# Nanobody substitutions against endodeoxyribonuclease RusA

The target is the bacterial endodeoxyribonuclease RusA: MSMIDMIELTMPWPPRVLLPNVKSHWAVKARAVKQYREACYFQALEQGARGWTEDGLISFHLVFYPPDKRVRDDDGMISAFKHGRDGIADALKINDHRFRTTFDIAPTKGGMVKVVMRGIDA

The starting nanobody, numbered sequentially along the chain as the target is: QVQLQESGGGLVEAGGSLRLSCLGSGLGSIYVKVGWFRQAPGKEREFVASIRLSSGSTNYADSVKGRFTISRDNAKNTVYLQMSSLKPEDTAVYYCAGLRPDGSAVWGQGTQVTVSS

This is the structural model for those sequences.
Amino acid sequence: MSMIDMIELTMPWPPRVLLPNVKSHWAVKARAVKQYREACYFQALEQGARGWTEDGLISFHLVFYPPDKRVRDDDGMISAFKHGRDGIADALKINDHRFRTTFDIAPTKGGMVKVVMRGIDA
Amino acid sequence: QVQLQESGGGLVEAGGSLRLSCLGSGLGSIYVKVGWFRQAPGKEREFVASIRLSSGSTNYADSVKGRFTISRDNAKNTVYLQMSSLKPEDTAVYYCAGLRPDGSAVWGQGTQVTVSS
Repeated sequence: MSMIDMIELTMPWPPRVLLPNVKSHWAVKARAVKQYREACYFQALEQGARGWTEDGLISFHLVFYPPDKRVRDDDGMISAFKHGRDGIADALKINDHRFRTTFDIAPTKGGMVKVVMRGIDA
Repeated sequence: QVQLQESGGGLVEAGGSLRLSCLGSGLGSIYVKVGWFRQAPGKEREFVASIRLSSGSTNYADSVKGRFTISRDNAKNTVYLQMSSLKPEDTAVYYCAGLRPDGSAVWGQGTQVTVSS
């Protein structure tokens, strides 16, 4: 059995079309949602996101590293990343309602989202 | 509708070798990374190997280190998985997938590898 009680993952920055303030045709947005979810699934699997065996709630801490100095809405970034969270949940075969999300925003560094997951004791 | 196409799967005896290919239009220029994944019946899909297309830097799952080699030919838009010392446990459908710079991924349809004891 894997002894994983903490997983640290690095995910690609969400495509701009997933931001709530970006207007696009519904088919373009739907495709981008699917593609981003699949990218985060790829990255989670590659980084060893398997073998989560604990029941209970999971701390899901996000650190956003923006790709540029553009001012961004915190709620927008979290909303865009939820499709990446779905991809991670796919890789772990767990229900995403178990996640308790927190976040920080780091200085601009090349566009990525770092994810730290840990089981929460009741 | 660009797809990645896997080929080279088949039936092979334990201890044998196979080479899988992943071909895609523009693969050598469009993707930043290509990976191989596999899924056996009733099991979760798992990572096998990946290669960064710019640098050639590789990454392998522990279960295949020393037996499998991922490589690329960017000019032919192809990534290869050379599999050696095959075991029945390697039996699975093998998928290639490509990551693009914009944060999107493309997956192939898969090729069956069956290793008989």

Nothing here was measured at the bench; every structure and every effect on binding comes from a computational prediction.

1. Looking at isoleucine in place of the binder's Ala97, the predicted verdict on binding is unfavorable. This CDR3 alanine lies against Phe42, on a helix of the target, and the isoleucine meets only that same ring. A few contacts form nearby, including a hydrogen bond from the binder's Lys33 to the target's Gln43, but framework Arg45 stops packing against the target's Tyr41 and Leu45. A branched side chain probably takes up more room than Phe42 leaves, shifting the rest of the interface. The starting design remains the parent sequence.

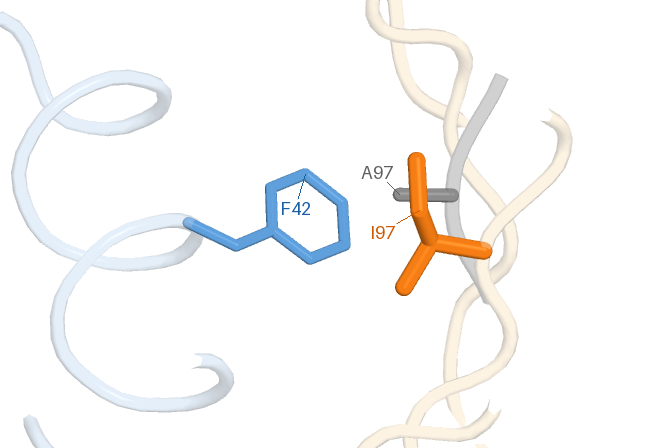
Isoleucine in place of Ala97 beside the target's Phe42, with the old side chain in gray, the new one in orange and target residues in blue. These views use one predicted model apiece and draw its polar contacts as dashes; a bond that most other predictions lack is treated as absent in the text.

2. Swapped into the parent sequence, tyrosine in place of Gly98 is predicted to impair binding. The glycine, next along CDR3, only grazes the target's Phe42, and the tyrosine makes no lasting contact with the target at all. Farther off, the binder's Glu46 no longer packs against the target's Arg50. The ring finds no partner, and the loop may miss the backbone freedom that glycine allows, so Gly98 stays.

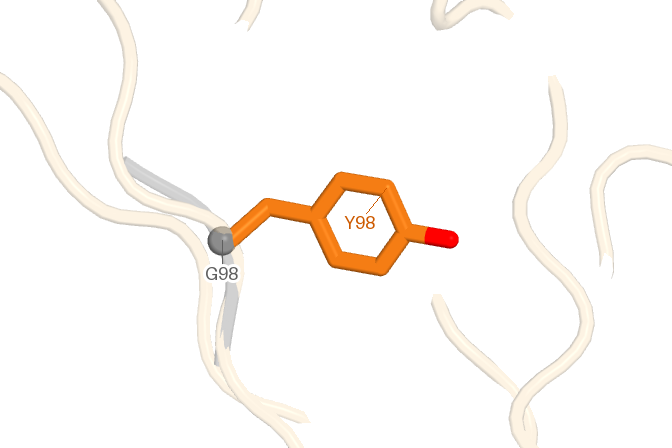
Tyrosine in place of Gly98, with no target residue near enough to be drawn.

3. The mutant bearing leucine in place of Val32 is expected to stick to the target better than the parent sequence. Neither side chain at this CDR1 position touches the target consistently, so the contacts do not explain the gain. Leucine might settle the loop that carries the neighboring Lys33, which forms a salt bridge with the target's Glu46, but that is conjecture. Leu32 is carried into the parent sequence.

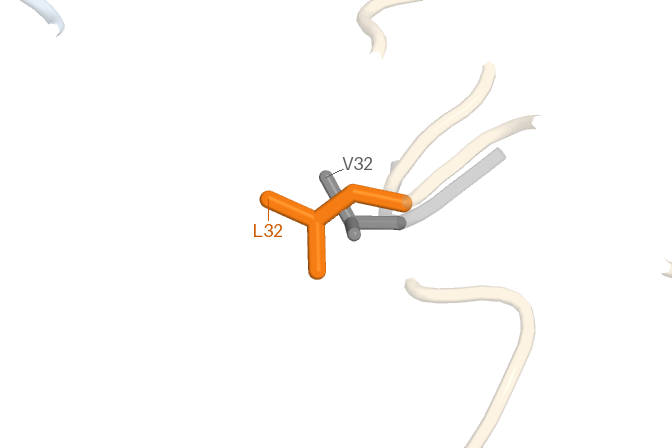
Leucine in place of Val32, with no target residue within drawing range.

4. Leucine in place of Ala105 is expected to weaken the complex severely. In the parent sequence this CDR3 alanine nestles against the target's Glu38 and Ala39, while its backbone hydrogen-bonds to the backbone of the target's Gln35. Leucine keeps the packing and reaches Phe42 as well, but the backbone bond is gone. The framework gives ground too, with the binder's Arg45 leaving Tyr41 and Leu45, and its Trp107 leaving Glu38. The likely reading is that the extra bulk props CDR3 away from the helix. Ala105 is retained.

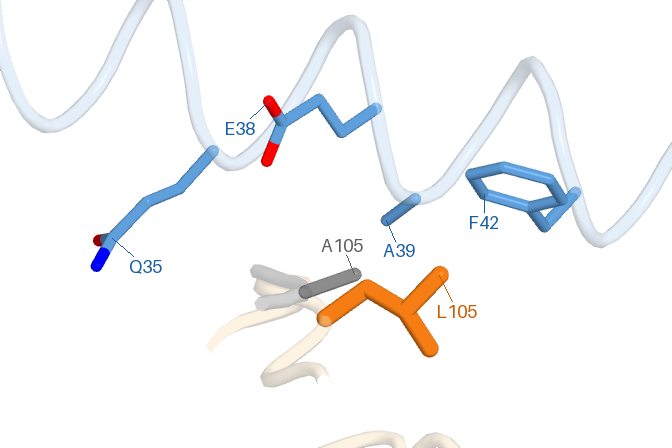
Leucine in place of Ala105, with the target's Gln35, Glu38, Ala39 and Phe42.

5. Once arginine is put in place of Gly35, the binder is predicted to grip the target far more loosely than the parent sequence does. The CDR1 glycine makes only glancing contact with the target's Phe42, and the mutant cannot be placed on the target with any confidence, so it has no reliable contacts to read. A positive charge might seem well suited to the target's nearby Glu46. Arginine may simply be too long for the space, or unwelcome so close to the binder's own Lys33. The substitution is dropped.

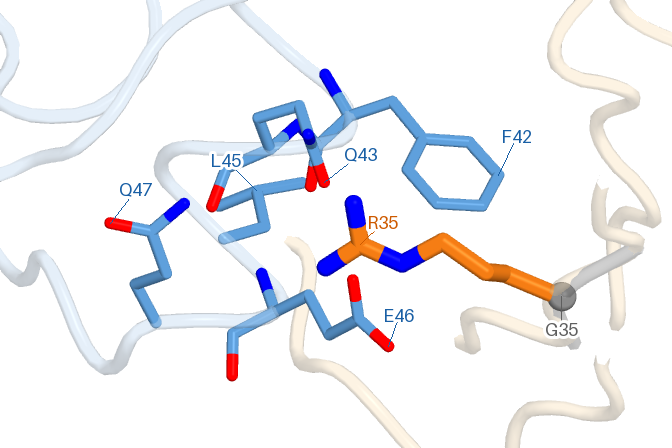
Arginine in place of Gly35, overlaid on the parent sequence's pose, with the target's Phe42, Gln43, Leu45, Glu46 and Gln47.

6. Serine in place of Gly103 comes out stronger than the parent sequence in predicted binding. The CDR3 glycine hovers where a target loop, carrying Pro12, Trp13 and Pro15, meets the helix, and it only brushes either. Serine packs against Pro12, Pro15 and the helix's Tyr36, and makes a hydrogen bond to the backbone of Trp13. A small side chain with a hydroxyl seems to suit this recess, filling a little space while pairing with an exposed main-chain group. Ser103 joins Leu32 in the parent sequence.

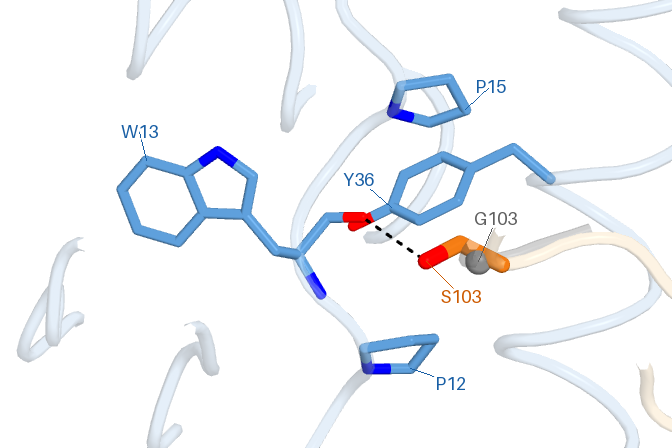
Serine in place of Gly103, with the target's Pro12, Trp13, Pro15 and Tyr36.

7. For glutamate in place of Ala97, the computed verdict on binding is strongly unfavorable. Alanine rests on the target's Phe42, whereas the mutant yields no trustworthy arrangement of the two chains. Isoleucine has already suggested that room is short here. Glutamate would also press a carboxylate against a hydrophobic ring, presumably paying to shed its water and getting little back. The parent sequence keeps Ala97.

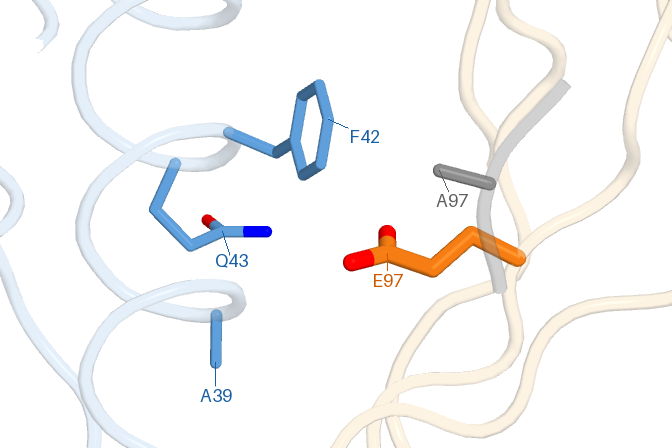
Glutamate in place of Ala97, with the target's Ala39, Phe42 and Gln43.

8. Introduced into the parent sequence, histidine in place of the binder's Ser50 impairs predicted binding. The CDR2 serine hydrogen-bonds to the target's Glu46, and histidine preserves that bond while also packing against the glutamate. On contacts alone this would pass for an improvement, so they do not account for the result. The imidazole may be awkwardly large for the spot, and the serine stays.

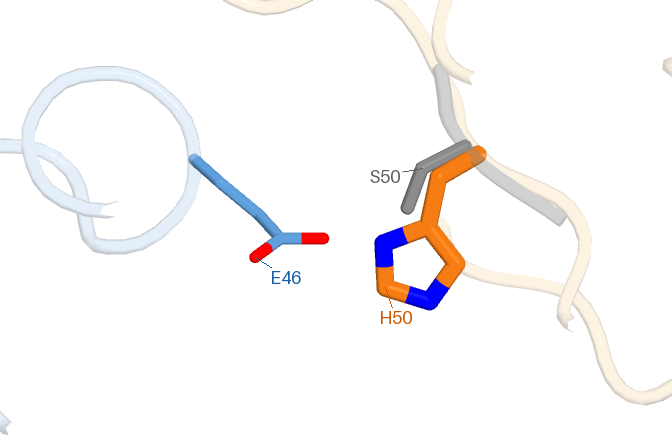
Histidine in place of Ser50, with the target's Glu46.

9. The mutant with leucine in place of Ser103 is modelled as sticking to the target much less well than the parent sequence. Leucine still touches the target's Pro12 and Tyr36, but it loses Pro15 and the hydrogen bond to the Trp13 backbone. Two residues along, the binder's Ala105 gives up its backbone bond to the target's Gln35 and its packing on Ala39, and the salt bridge from the binder's Glu46 to the target's Arg50 also breaks. Although prolines and a tyrosine make the recess look hydrophobic, leucine is probably too large for it and dislodges this stretch of CDR3. Ser103 is kept.

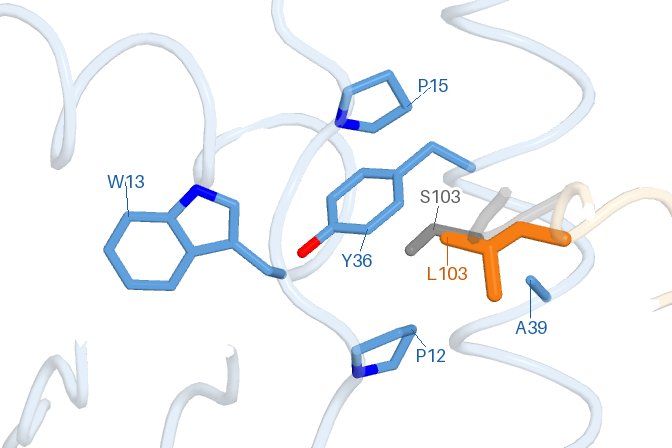
Leucine in place of Ser103, with the target's Pro12, Trp13, Pro15, Tyr36 and Ala39.

10. Threonine in place of Ala105 is predicted to weaken the complex greatly. Like alanine it packs against the target's Glu38 and Ala39, and it adds a hydrogen bond to the Ala39 backbone. However, the backbone bond to the target's Gln35 disappears, and the binder's Leu99 comes off Phe42. Leucine at 105 loses that same backbone bond, which suggests that a side chain larger than a methyl, polar or not, spoils the close approach of the main chains. The alanine remains.

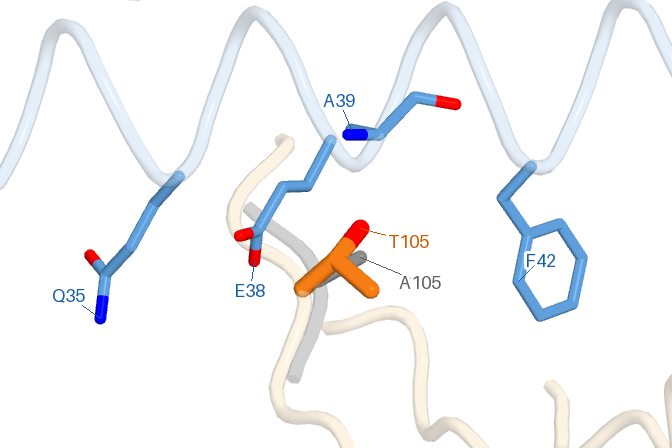
Threonine in place of Ala105, with the target's Gln35, Glu38, Ala39 and Phe42.

11. With valine in place of Ser50, the binder is expected to grip the target about as tightly as the parent sequence does. Valine cannot make the serine's hydrogen bond to the target's Glu46 and packs against that residue instead, while the binder's Lys33 gains a hydrogen bond to the target's Gln43. Since histidine keeps the bond to Glu46 and fares worse, compact size may matter more at this position than hydrogen bonding. With no clear gain, the parent sequence keeps serine.

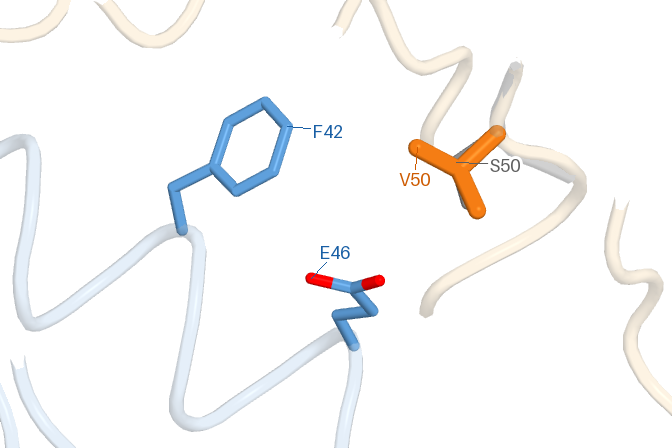
Valine in place of Ser50, with the target's Phe42 and Glu46.

12. Set against the parent sequence, glutamine in place of Gly35 gives stronger predicted binding. Where glycine hardly reaches the target's Phe42, the glutamine hydrogen-bonds to that residue's backbone and to Gln43 and Glu46. Other binder residues pick up hydrogen bonds too: Lys33 to Gln43, Arg45 to Tyr41, and Asn59 to Glu46. These appear to outweigh the loss of Lys33's packing on Phe42 and Glu46, and of the salt bridge between the binder's Glu46 and the target's Arg50. Shorter than arginine and uncharged, glutamine has an amide that can both donate and accept, which may be why it fits this polar patch of the helix. The binder's Gln35 enters the parent sequence alongside Leu32 and Ser103.

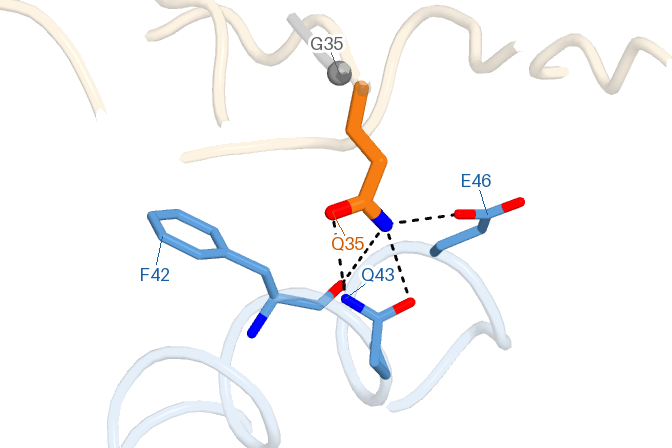
Glutamine in place of Gly35, with the target's Phe42, Gln43 and Glu46.

13. Turning to threonine in place of Ser103, the modelled verdict on binding is unfavorable. Both residues pack against the target's Pro12 and Tyr36 and hydrogen-bond to the Trp13 backbone, so the contacts do not distinguish them. The added methyl may crowd the recess or restrict the loop's backbone. That would agree with the larger penalty for leucine and point to a narrow size limit. Serine is retained.

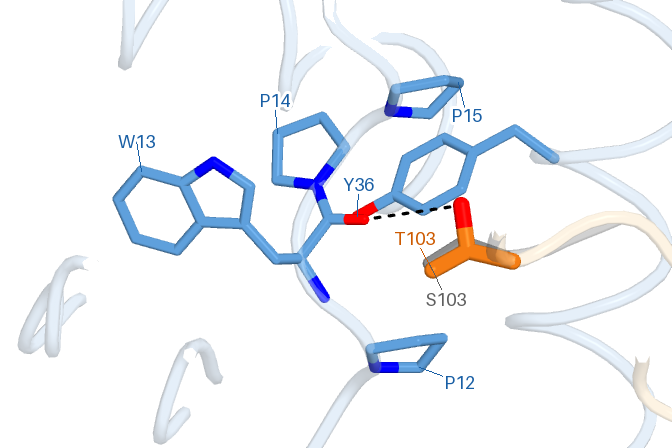
Threonine in place of Ser103, with the target's Pro12, Trp13, Pro14, Pro15 and Tyr36.

14. Placed in the parent sequence, histidine in place of Lys33 is computed to impair binding. The CDR1 lysine hydrogen-bonds to the target's Gln43 and forms a salt bridge with its Glu46. Histidine reaches both partners, and the binder's Gln35 now packs against Phe42, but the salt bridge becomes an ordinary hydrogen bond. Histidine is mostly uncharged at neutral pH, so the lost charge pairing is the likeliest cost. Lys33 stays.

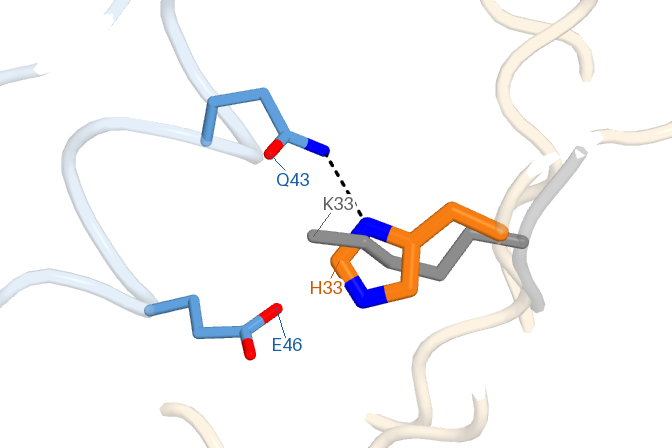
Histidine in place of Lys33, with the target's Gln43 and Glu46.

15. The mutant bearing tyrosine in place of Asn59 is predicted to hold the target far less well than the parent sequence. This CDR2 asparagine hydrogen-bonds to the target's Glu46, and with tyrosine no convincing pose of the complex emerges. Any explanation is therefore tentative, but the binder's Lys33, Gln35, Phe47 and Ser50 already surround that glutamate, and another aromatic ring may not fit among them. The asparagine is kept.

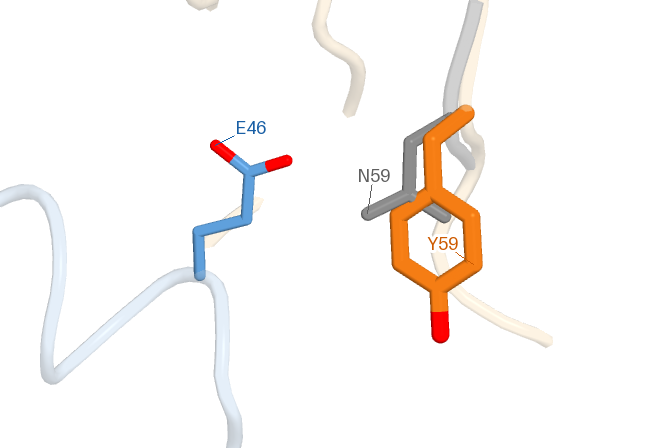
Tyrosine in place of Asn59, overlaid on the parent sequence's pose, with the target's Glu46.

16. Serine in place of Asp102 is expected to leave the strength of the complex essentially unchanged. Either side chain at this CDR3 position only skims the target's Pro15, so the negative charge appears neither to help nor to hinder. The parent sequence keeps its aspartate.

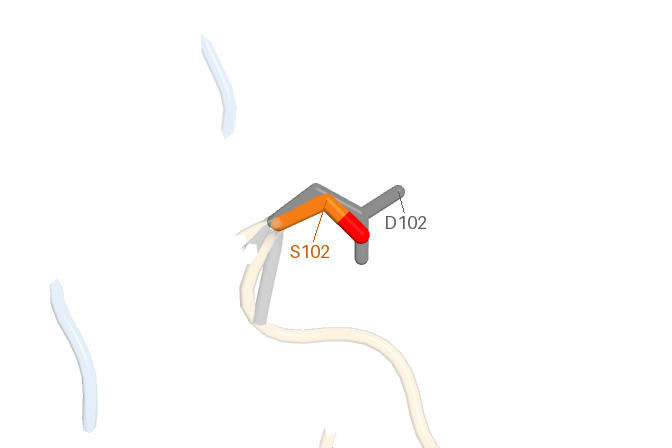
Serine in place of Asp102, with no target residue close enough to show.

The best design overall is the mutant from trial 12, with leucine in place of Val32, glutamine in place of Gly35 and serine in place of Gly103. Its predicted binding is far better than that of the starting design, and its interface is modelled with confidence.

Its sequence is: QVQLQESGGGLVEAGGSLRLSCLGSGLGSIYLKVQWFRQAPGKEREFVASIRLSSGSTNYADSVKGRFTISRDNAKNTVYLQMSSLKPEDTAVYYCAGLRPDSSAVWGQGTQVTVSS

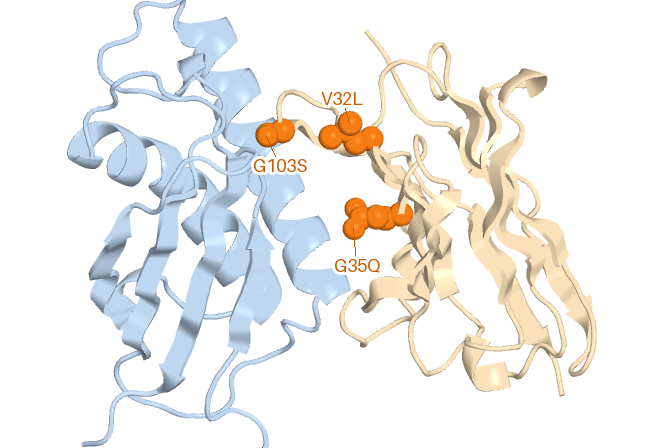
The whole final complex, with the target in pale blue, the binder in pale orange and the side chains that differ from the start as orange spheres.

The predictions favor a binder that fits closely along the target's helix from Gln35 to Glu46. At its hydrophobic center, the target's Phe42 is covered by the binder's Phe37, Ala97, Ala105 and Trp107, with framework Arg45 meeting Tyr41 and Leu45 alongside. Alanine is preferred at binder positions 97 and 105, the latter allowing a backbone hydrogen bond to the target's Gln35, and glycine is preferred to tyrosine at 98.

Around the target's Gln43 and Glu46, the predictions favor polar partners: a positively charged lysine at binder position 33, neutral amides at 35 and 59, and a compact residue at 50, where serine and valine both serve. The recess formed by the target's Pro12, Trp13 and Tyr36 is best matched by serine at 103. Leucine is favored at 32 without any steady target contact, and 102 accepts aspartate or serine. What the predictions mainly discourage is added bulk at 97, 103 and 105, a negative charge at 97, arginine at 35, and a ring at 33, 50 or 59.